# Nanobody substitutions at a charged helical surface of an epsilon/PezA antitoxin domain

A helical surface that mixes acidic, basic and nonpolar side chains poses a chemical problem: a binder must cover the nonpolar parts without leaving charged groups stripped of water and unpaired. The target here, an antitoxin epsilon/PezA domain-containing protein from Fusobacteriales, presents such a surface to a 122-residue nanobody. All structures and outcomes below are computed predictions, and no affinity is measured.

Target sequence: MASLYEINLRREILREKSAEILADYDKYLDENNISYESLNPVRVLEKIISEIYRNIFKPEYETIEKLNEANIKLDLALEVLKKLN

Starting nanobody: QVQLQESGGGLVQAGDSLRLSCTTSGSRFSSLSLGWFRQAPGEEREFGASITHDGDTDYADSVKGRFTISRDNAKNTVYLQMNSLKAEDTAVYYCAALFTNFPLDAGFYRYWGQGTQVTVSS

Modelled complex:
């Protein structure tokens, strides 16, 4: 079987990556006084990244395909955050 | 910066209710998500409840059904209503804040109050 070890290692890496991105987004929101009512793109990406963080150890992420999809979303979010800075 | 001040702690008997308050200074309250954490002696700080700036709430399983978090933006205050208190609820309760809507872990919160002691005698 595709190793459950490998899948769970990828899950932990993705959880840490999503946490780091969320922390950077929080800092961006704080430093730039972004209100809740703003239509800032950072607010839109926040939901995507938080879904990965909360659910990465749930059954829907037990496949390599879903883990690859999650990584692509986090890479895109990192690119957006870099351009905001 | 964000400054948080808890109040309302004290000594109560099991079965009693208690309401904690956390007030922010300044104009940024409506942009905050807020949480209540607690720490018993010799234990790590534990998530209790959170409320987002749009009013969505979340609770730890240990307090679900007994505790209610709410916010009053006009008073820059978040509340924790604690009902049916148990000896196991004895802890220092901390208010915490961040600008995103999650996550639950204490490590994500950058702003903390000094804490208020709640002691529940059996």

Numbering runs sequentially along each chain and follows no antibody scheme. The starting interface comes mostly from the nanobody's CDR3 loop, with Arg28 of CDR1 reaching target Asp30 and Asn33, and CDR2 resting on target Tyr36. Every substitution is in the nanobody, and each trial is compared with the working design, the best one up to that point.

## Trial 1: R28E+F99Y

Arg28 in CDR1 forms a salt bridge with target Asp30 and hydrogen-bonds to Asn33, while Phe99 in CDR3 packs against target Leu29 and Asp30. The R28E+F99Y pair is predicted to reduce affinity sharply and is discarded. Tyr99 keeps the packing and adds a backbone hydrogen bond to target Arg43, but Glu28 only grazes target Ser35. Charge reversal near Asp30 is the likely cost, although neither substitution is tested alone.

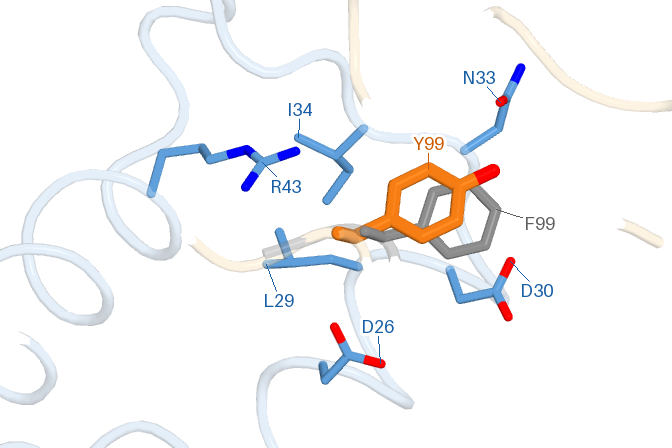
F99Y is shown near target Asp26, Leu29, Asp30 and Arg43, with the old side chain gray, the new one orange and target residues blue. Here and below, any dashes link polar atoms that lie close in one sampled model; some don't hold up in repeat predictions, and the text doesn't count them.

## Trial 2: L98P+F99R

In CDR3, Leu98 makes marginal contact with target Asp26, and Phe99 binds that residue through its backbone while covering target Leu29. With L98P+F99R, affinity will probably fall steeply, so the pair is dropped. The variant has no reliable modelled placement on the target. Proline may distort the base of the loop and arginine may suit Leu29 poorly, but the effects cannot be separated.

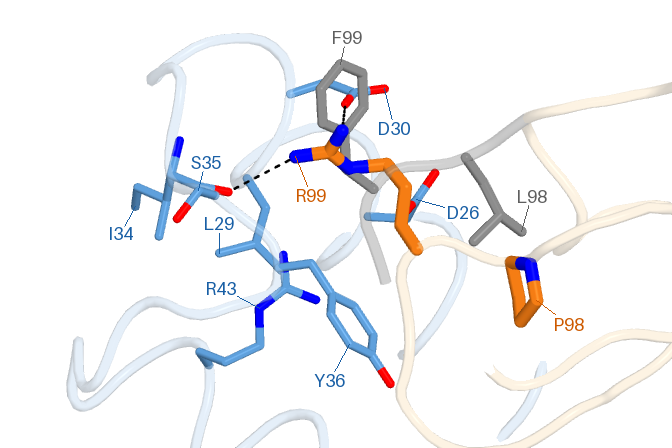
L98P+F99R is shown near target Asp26, Leu29, Asp30 and Tyr36.

## Trial 3: F99E

This trial changes only Phe99, whose ring lies against target Leu29 and Asp30. Owing to F99E, the predicted complex weakens greatly, and Phe99 stays. Again the binding geometry is uncertain. Glutamate removes the ring and brings negative charge toward target Asp26 and Asp30, either of which could account for the loss.

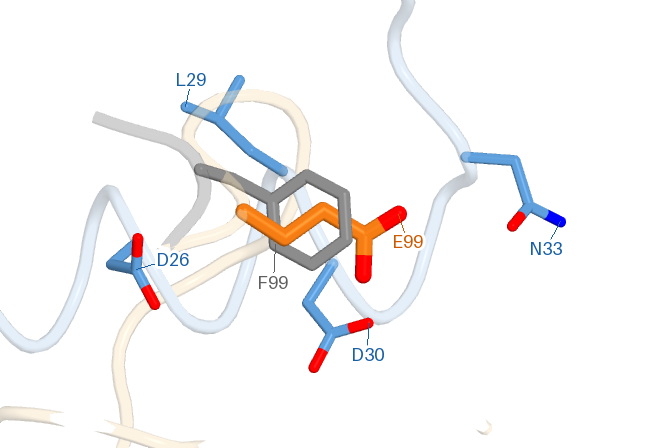
F99E is overlaid on the earlier design's pose, beside target Asp26, Leu29 and Asp30.

## Trial 4: T100L

Thr100 in CDR3 packs against target Tyr25, Asp26 and Glu46, with a backbone hydrogen bond to Asp26. The T100L substitution enhances predicted affinity and enters the working design. Leu100 keeps these contacts and reaches target Leu22, which nanobody Phe108 now also touches. The longer, nonpolar side chain probably fills the space between Leu22 and Tyr25 more completely.

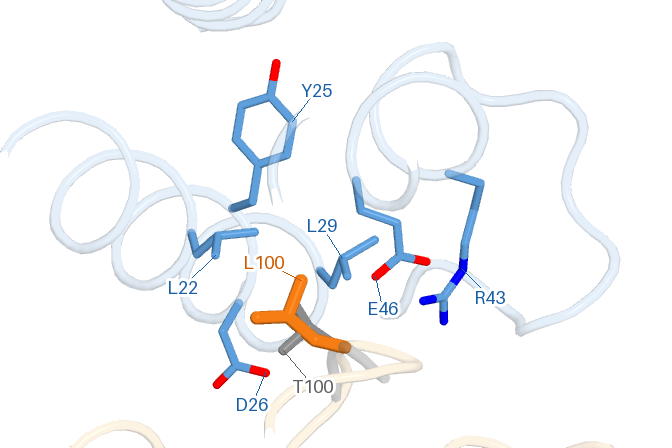
T100L is shown among target Leu22, Tyr25, Asp26 and Glu46.

## Trial 5: N101R

Asn101 in CDR3 contacts the target through a backbone hydrogen bond to Glu46. With N101R, affinity will probably stay about the same, and the working design keeps asparagine. Arg101 retains that bond and both packs against and hydrogen-bonds to target Tyr36. The added contacts bring no clear benefit, perhaps because ordering a flexible side chain offsets them.

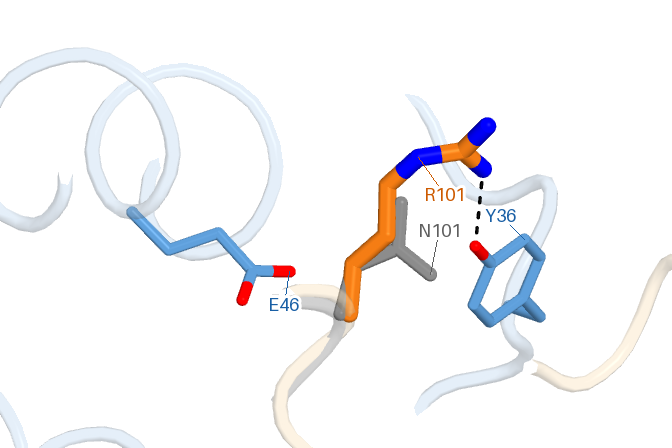
N101R is shown with target Tyr36 and Glu46.

## Trial 6: F102Y+D105P

In the working design's CDR3, Phe102 packs against target Ser50, and Asp105 hydrogen-bonds to target Tyr53. Owing to F102Y+D105P, the modelled complex strengthens, and both substitutions are carried forward.

Tyr102 lies against target Tyr53 and Arg54, while Pro105 only brushes Tyr53. Nanobody Leu104 gains packing on target Ala19 and Leu22, and Leu98 on target Asp26, whereas Phe108 leaves target Leu22 and Tyr53. The loop appears to reseat, possibly stiffened by proline, but this trial cannot divide the credit.

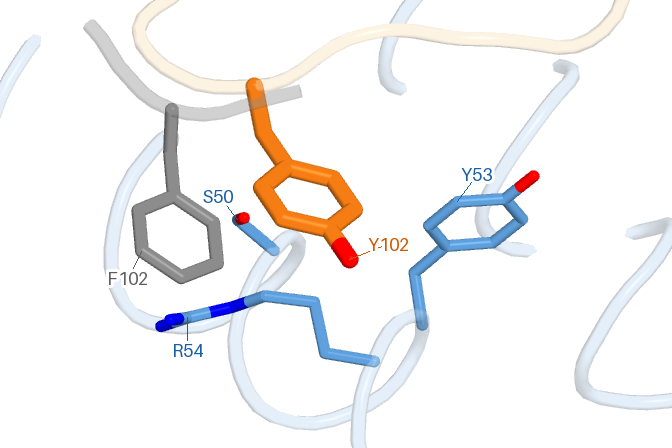
F102Y is shown with target Ser50, Tyr53 and Arg54.

## Trial 7: N101R

In the revised loop, Asn101 packs against target Tyr36 and retains its backbone bond to target Glu46. The N101R substitution now enhances predicted affinity and is adopted.

Arg101 keeps both contacts, and the backbones of nanobody residues 99, 100 and 101 all gain hydrogen bonds to Tyr36. Phe99 loses its packing on target Leu29, and Tyr102 on target Tyr53. No salt bridge appears, so the gain more likely reflects backbone positioning. The contrast with trial 5 suggests that it depends on the surrounding loop.

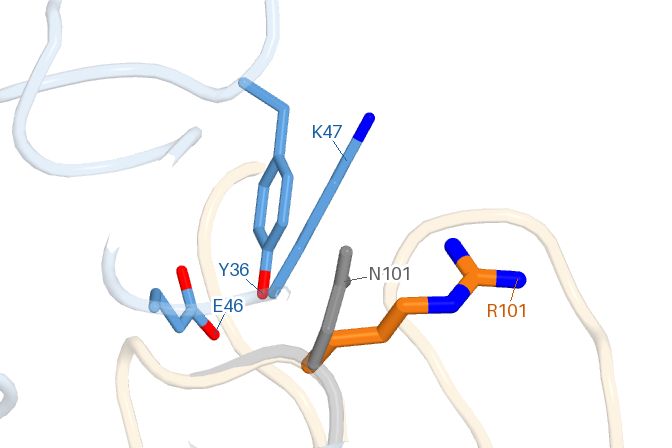
N101R is shown with target Tyr36, Glu46 and Lys47.

## Trial 8: L98F

Leu98, near the start of CDR3, now packs against target Asp26. With L98F, affinity will probably decrease, so leucine remains. Phe98 only skims target Asp26 and Tyr36, and nanobody Arg110 loses its bond to the Asp26 backbone. New contacts, including a salt bridge from nanobody Asp58 to target Arg54, do not compensate. The bulkier ring may shift the nanobody on the target.

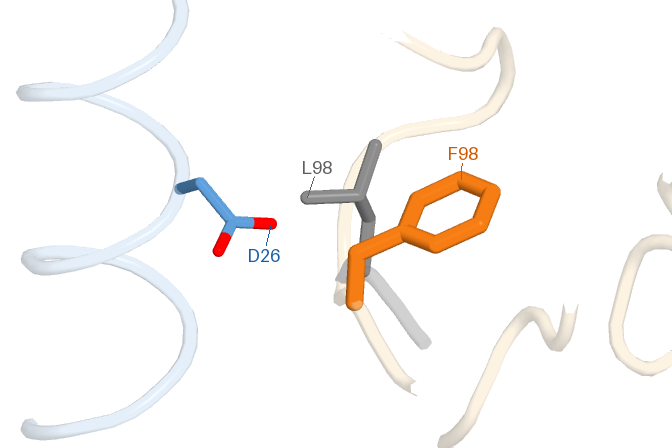
L98F is shown beside target Asp26.

## Trial 9: Y102F

Tyr102 packs against target Arg54, and this reversion removes only its hydroxyl. Owing to Y102F, the predicted complex weakens, and tyrosine is retained. Phe102 moves toward target Leu22, Ser50 and Tyr53, and nanobody Arg101 comes close to the like charge of target Arg43. The hydroxyl may favor a more exposed ring position by Arg54, which supports a role for tyrosine in the gain of trial 6.

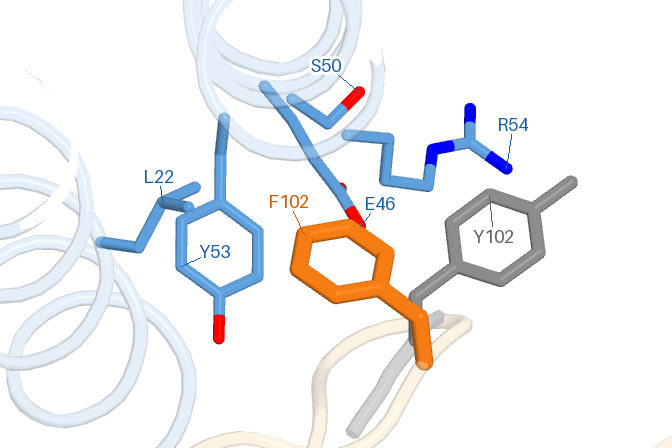
Y102F is shown with target Leu22, Ser50, Tyr53 and Arg54.

## Trial 10: L100M+R110G

Leu100 packs against target Leu22, Tyr25, Asp26 and Glu46, while Arg110, late in CDR3, forms salt bridges with target Asp26 and Asp30. The L100M+R110G pair is expected to reduce affinity and is not kept. Met100 loses the Tyr25 packing and the backbone bond to target Tyr36, and Gly110 makes no lasting contact. Either loss could explain the result.

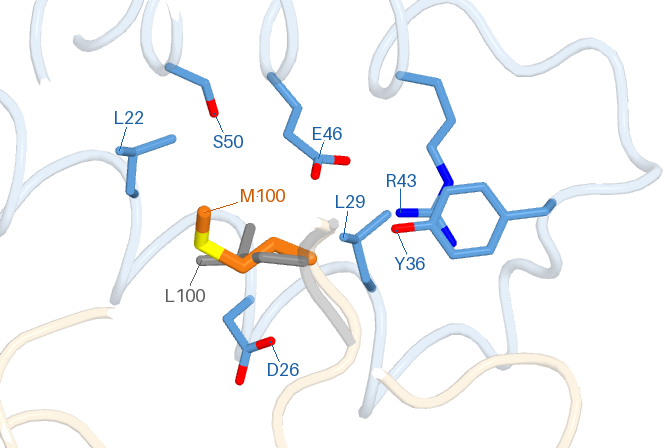
L100M is shown among target Leu22, Asp26, Tyr36 and Glu46.

## Trial 11: L104M

Leu104 in CDR3 covers target Ala19, Leu22, Ala23 and Tyr53. With L104M, affinity will probably drop, and leucine stays. Met104 no longer touches Ala23, and nanobody Leu98, Phe108 and Arg110 also lose contacts. Branched leucine appears to fit this nonpolar patch better than the more flexible methionine.

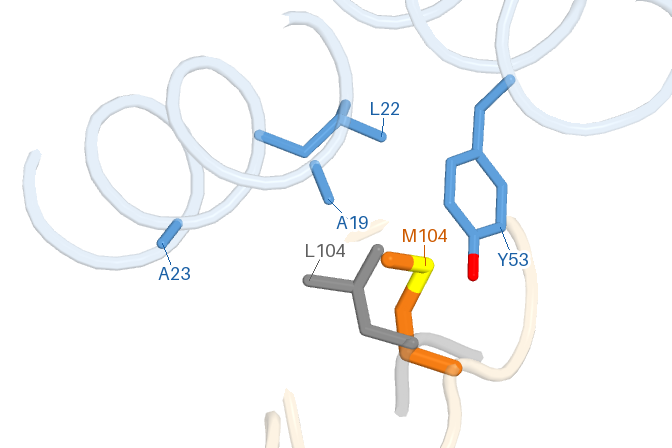
L104M is shown with target Ala19, Leu22, Ala23 and Tyr53.

## Trial 12: Y102F+F108V

Tyr102 rests on target Arg54, and Phe108 in CDR3 spans target Ala19, Glu20 and Ala23. Owing to Y102F+F108V, the modelled complex weakens markedly, and both are rejected. Val108 touches target Ala19 and Leu22 but leaves Glu20 and Ala23. Phe102 keeps Arg54 and adds target Lys47 and Ser50, while nanobody Arg101 again approaches target Arg43. The loss exceeds that of Y102F alone, suggesting that valine covers too little of the helix.

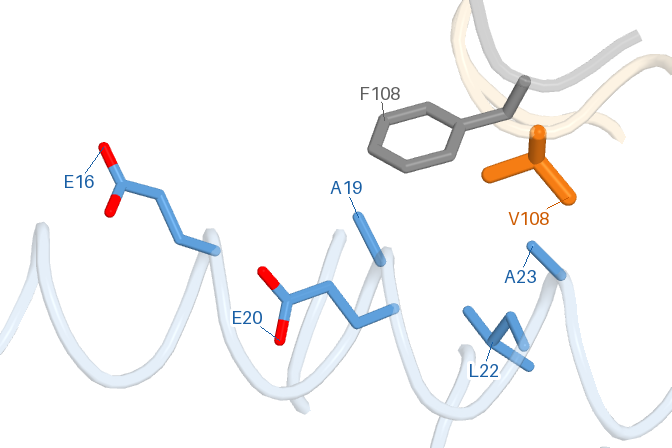
F108V is shown with target Ala19, Glu20, Leu22 and Ala23.

## Trial 13: R110Y

Besides its salt bridges to target Asp26 and Asp30, Arg110 packs against target Lys27 and Asp30. The R110Y substitution is roughly neutral with respect to predicted affinity, so arginine is retained. Tyr110 packs against Lys27 and hydrogen-bonds to Asp30, and nanobody Phe99 regains target Leu29. A large hydrogen-bond donor can apparently stand in for the positive charge.

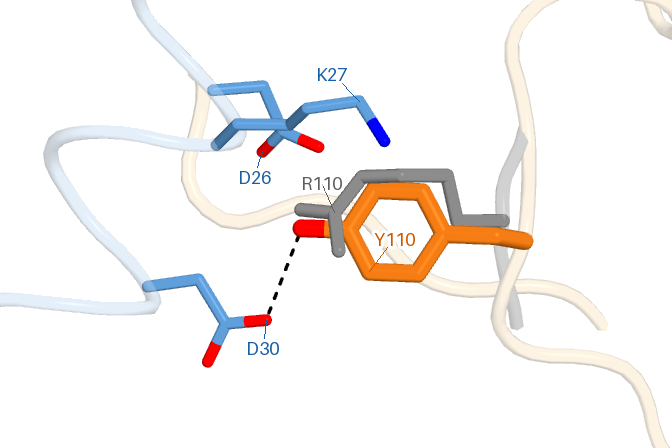
R110Y is shown with target Asp26, Lys27 and Asp30.

## Trial 14: F108W

Phe108 lies along the target helix at Ala19, Glu20 and Ala23. With F108W, affinity will probably change little, and phenylalanine stays. Trp108 touches the same residues, suggesting that the smaller ring already covers the useful surface.

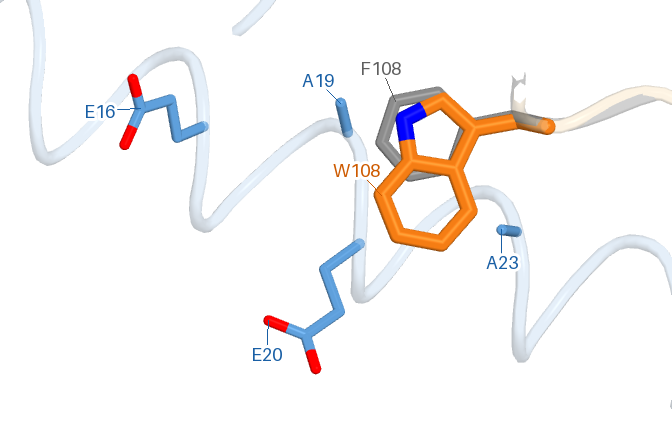
F108W is shown with target Glu16, Ala19, Glu20 and Ala23.

## Trial 15: Y111E

Tyr111, at the end of CDR3, packs against and hydrogen-bonds to target Asp30. Owing to Y111E, the predicted complex weakens, and the substitution is discarded. Glu111 makes no persistent contact, and nanobody Leu100 loses its backbone bond to target Asp26. Replacing a hydrogen-bond donor with a carboxylate probably turns attraction to Asp30 into repulsion.

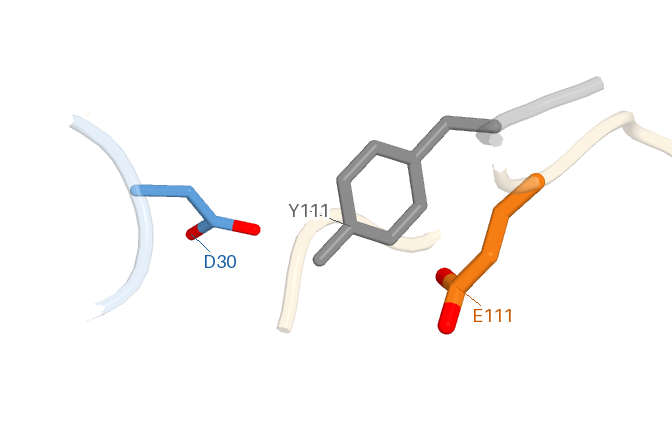
Y111E is shown beside target Asp30.

## Trial 16: L100S+Y102F

Leu100 sits among target Leu22, Tyr25, Asp26 and Glu46, and Tyr102 lies against target Arg54. The L100S+Y102F pair greatly reduces predicted affinity and is not adopted. Ser100 keeps only the Tyr25 packing and the backbone bond to Asp26, while Phe102 touches target Ser50 and Arg54. The loss is larger than with Y102F alone, consistent with a need for nonpolar bulk at position 100.

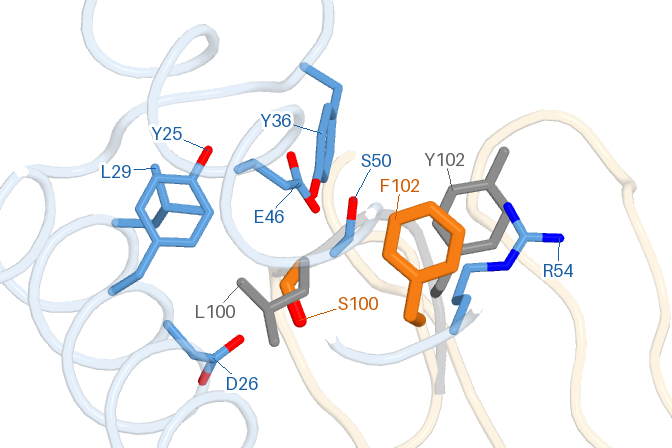
L100S+Y102F is shown with target Tyr25, Asp26, Glu46, Ser50 and Arg54.

## The final design

The best design overall is that of trial 7, carrying T100L+N101R+F102Y+D105P. It is predicted to bind far better than the starting nanobody, and its interface is modelled with confidence.

Final nanobody: QVQLQESGGGLVQAGDSLRLSCTTSGSRFSSLSLGWFRQAPGEEREFGASITHDGDTDYADSVKGRFTISRDNAKNTVYLQMNSLKAEDTAVYYCAALFLRYPLPAGFYRYWGQGTQVTVSS

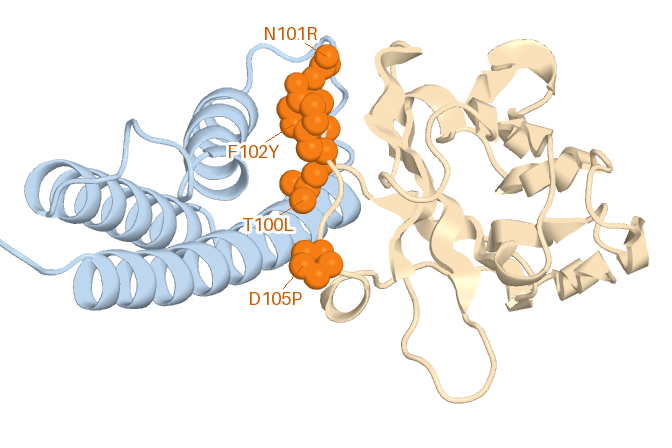
The whole final complex is shown with the target pale blue, the nanobody pale orange and side chains that differ from the start as orange spheres.

## What this target wants from a binder

The predictions favor a CDR3 that covers the nonpolar surface around target Leu22. Leucine suits nanobody position 100, against target Leu22 and Tyr25, and position 104, over target Ala19 to Ala23 and Tyr53. Position 108 accepts either phenylalanine or tryptophan along the same helix. Tyrosine is preferred at 102, beside target Arg54, and arginine helps at 101, by target Tyr36, once Tyr102 and Pro105 are present. The separate contribution of Pro105 remains unresolved.

Around target Asp26 and Asp30, the predictions favor keeping nanobody Leu98, Phe99 and the backbone hydrogen bonds of residues 99 to 101. They also favor hydrogen-bond donors there: arginine at 28, arginine or tyrosine at 110, and tyrosine at 111.

Acidic residues near these target aspartates are the clearest thing to avoid, since every variant placing glutamate at 28, 99 or 111 is predicted to bind less well. The predictions also disfavor phenylalanine at 98 and methionine at 104 and, on evidence from paired substitutions only, small side chains at 100, 108 and 110.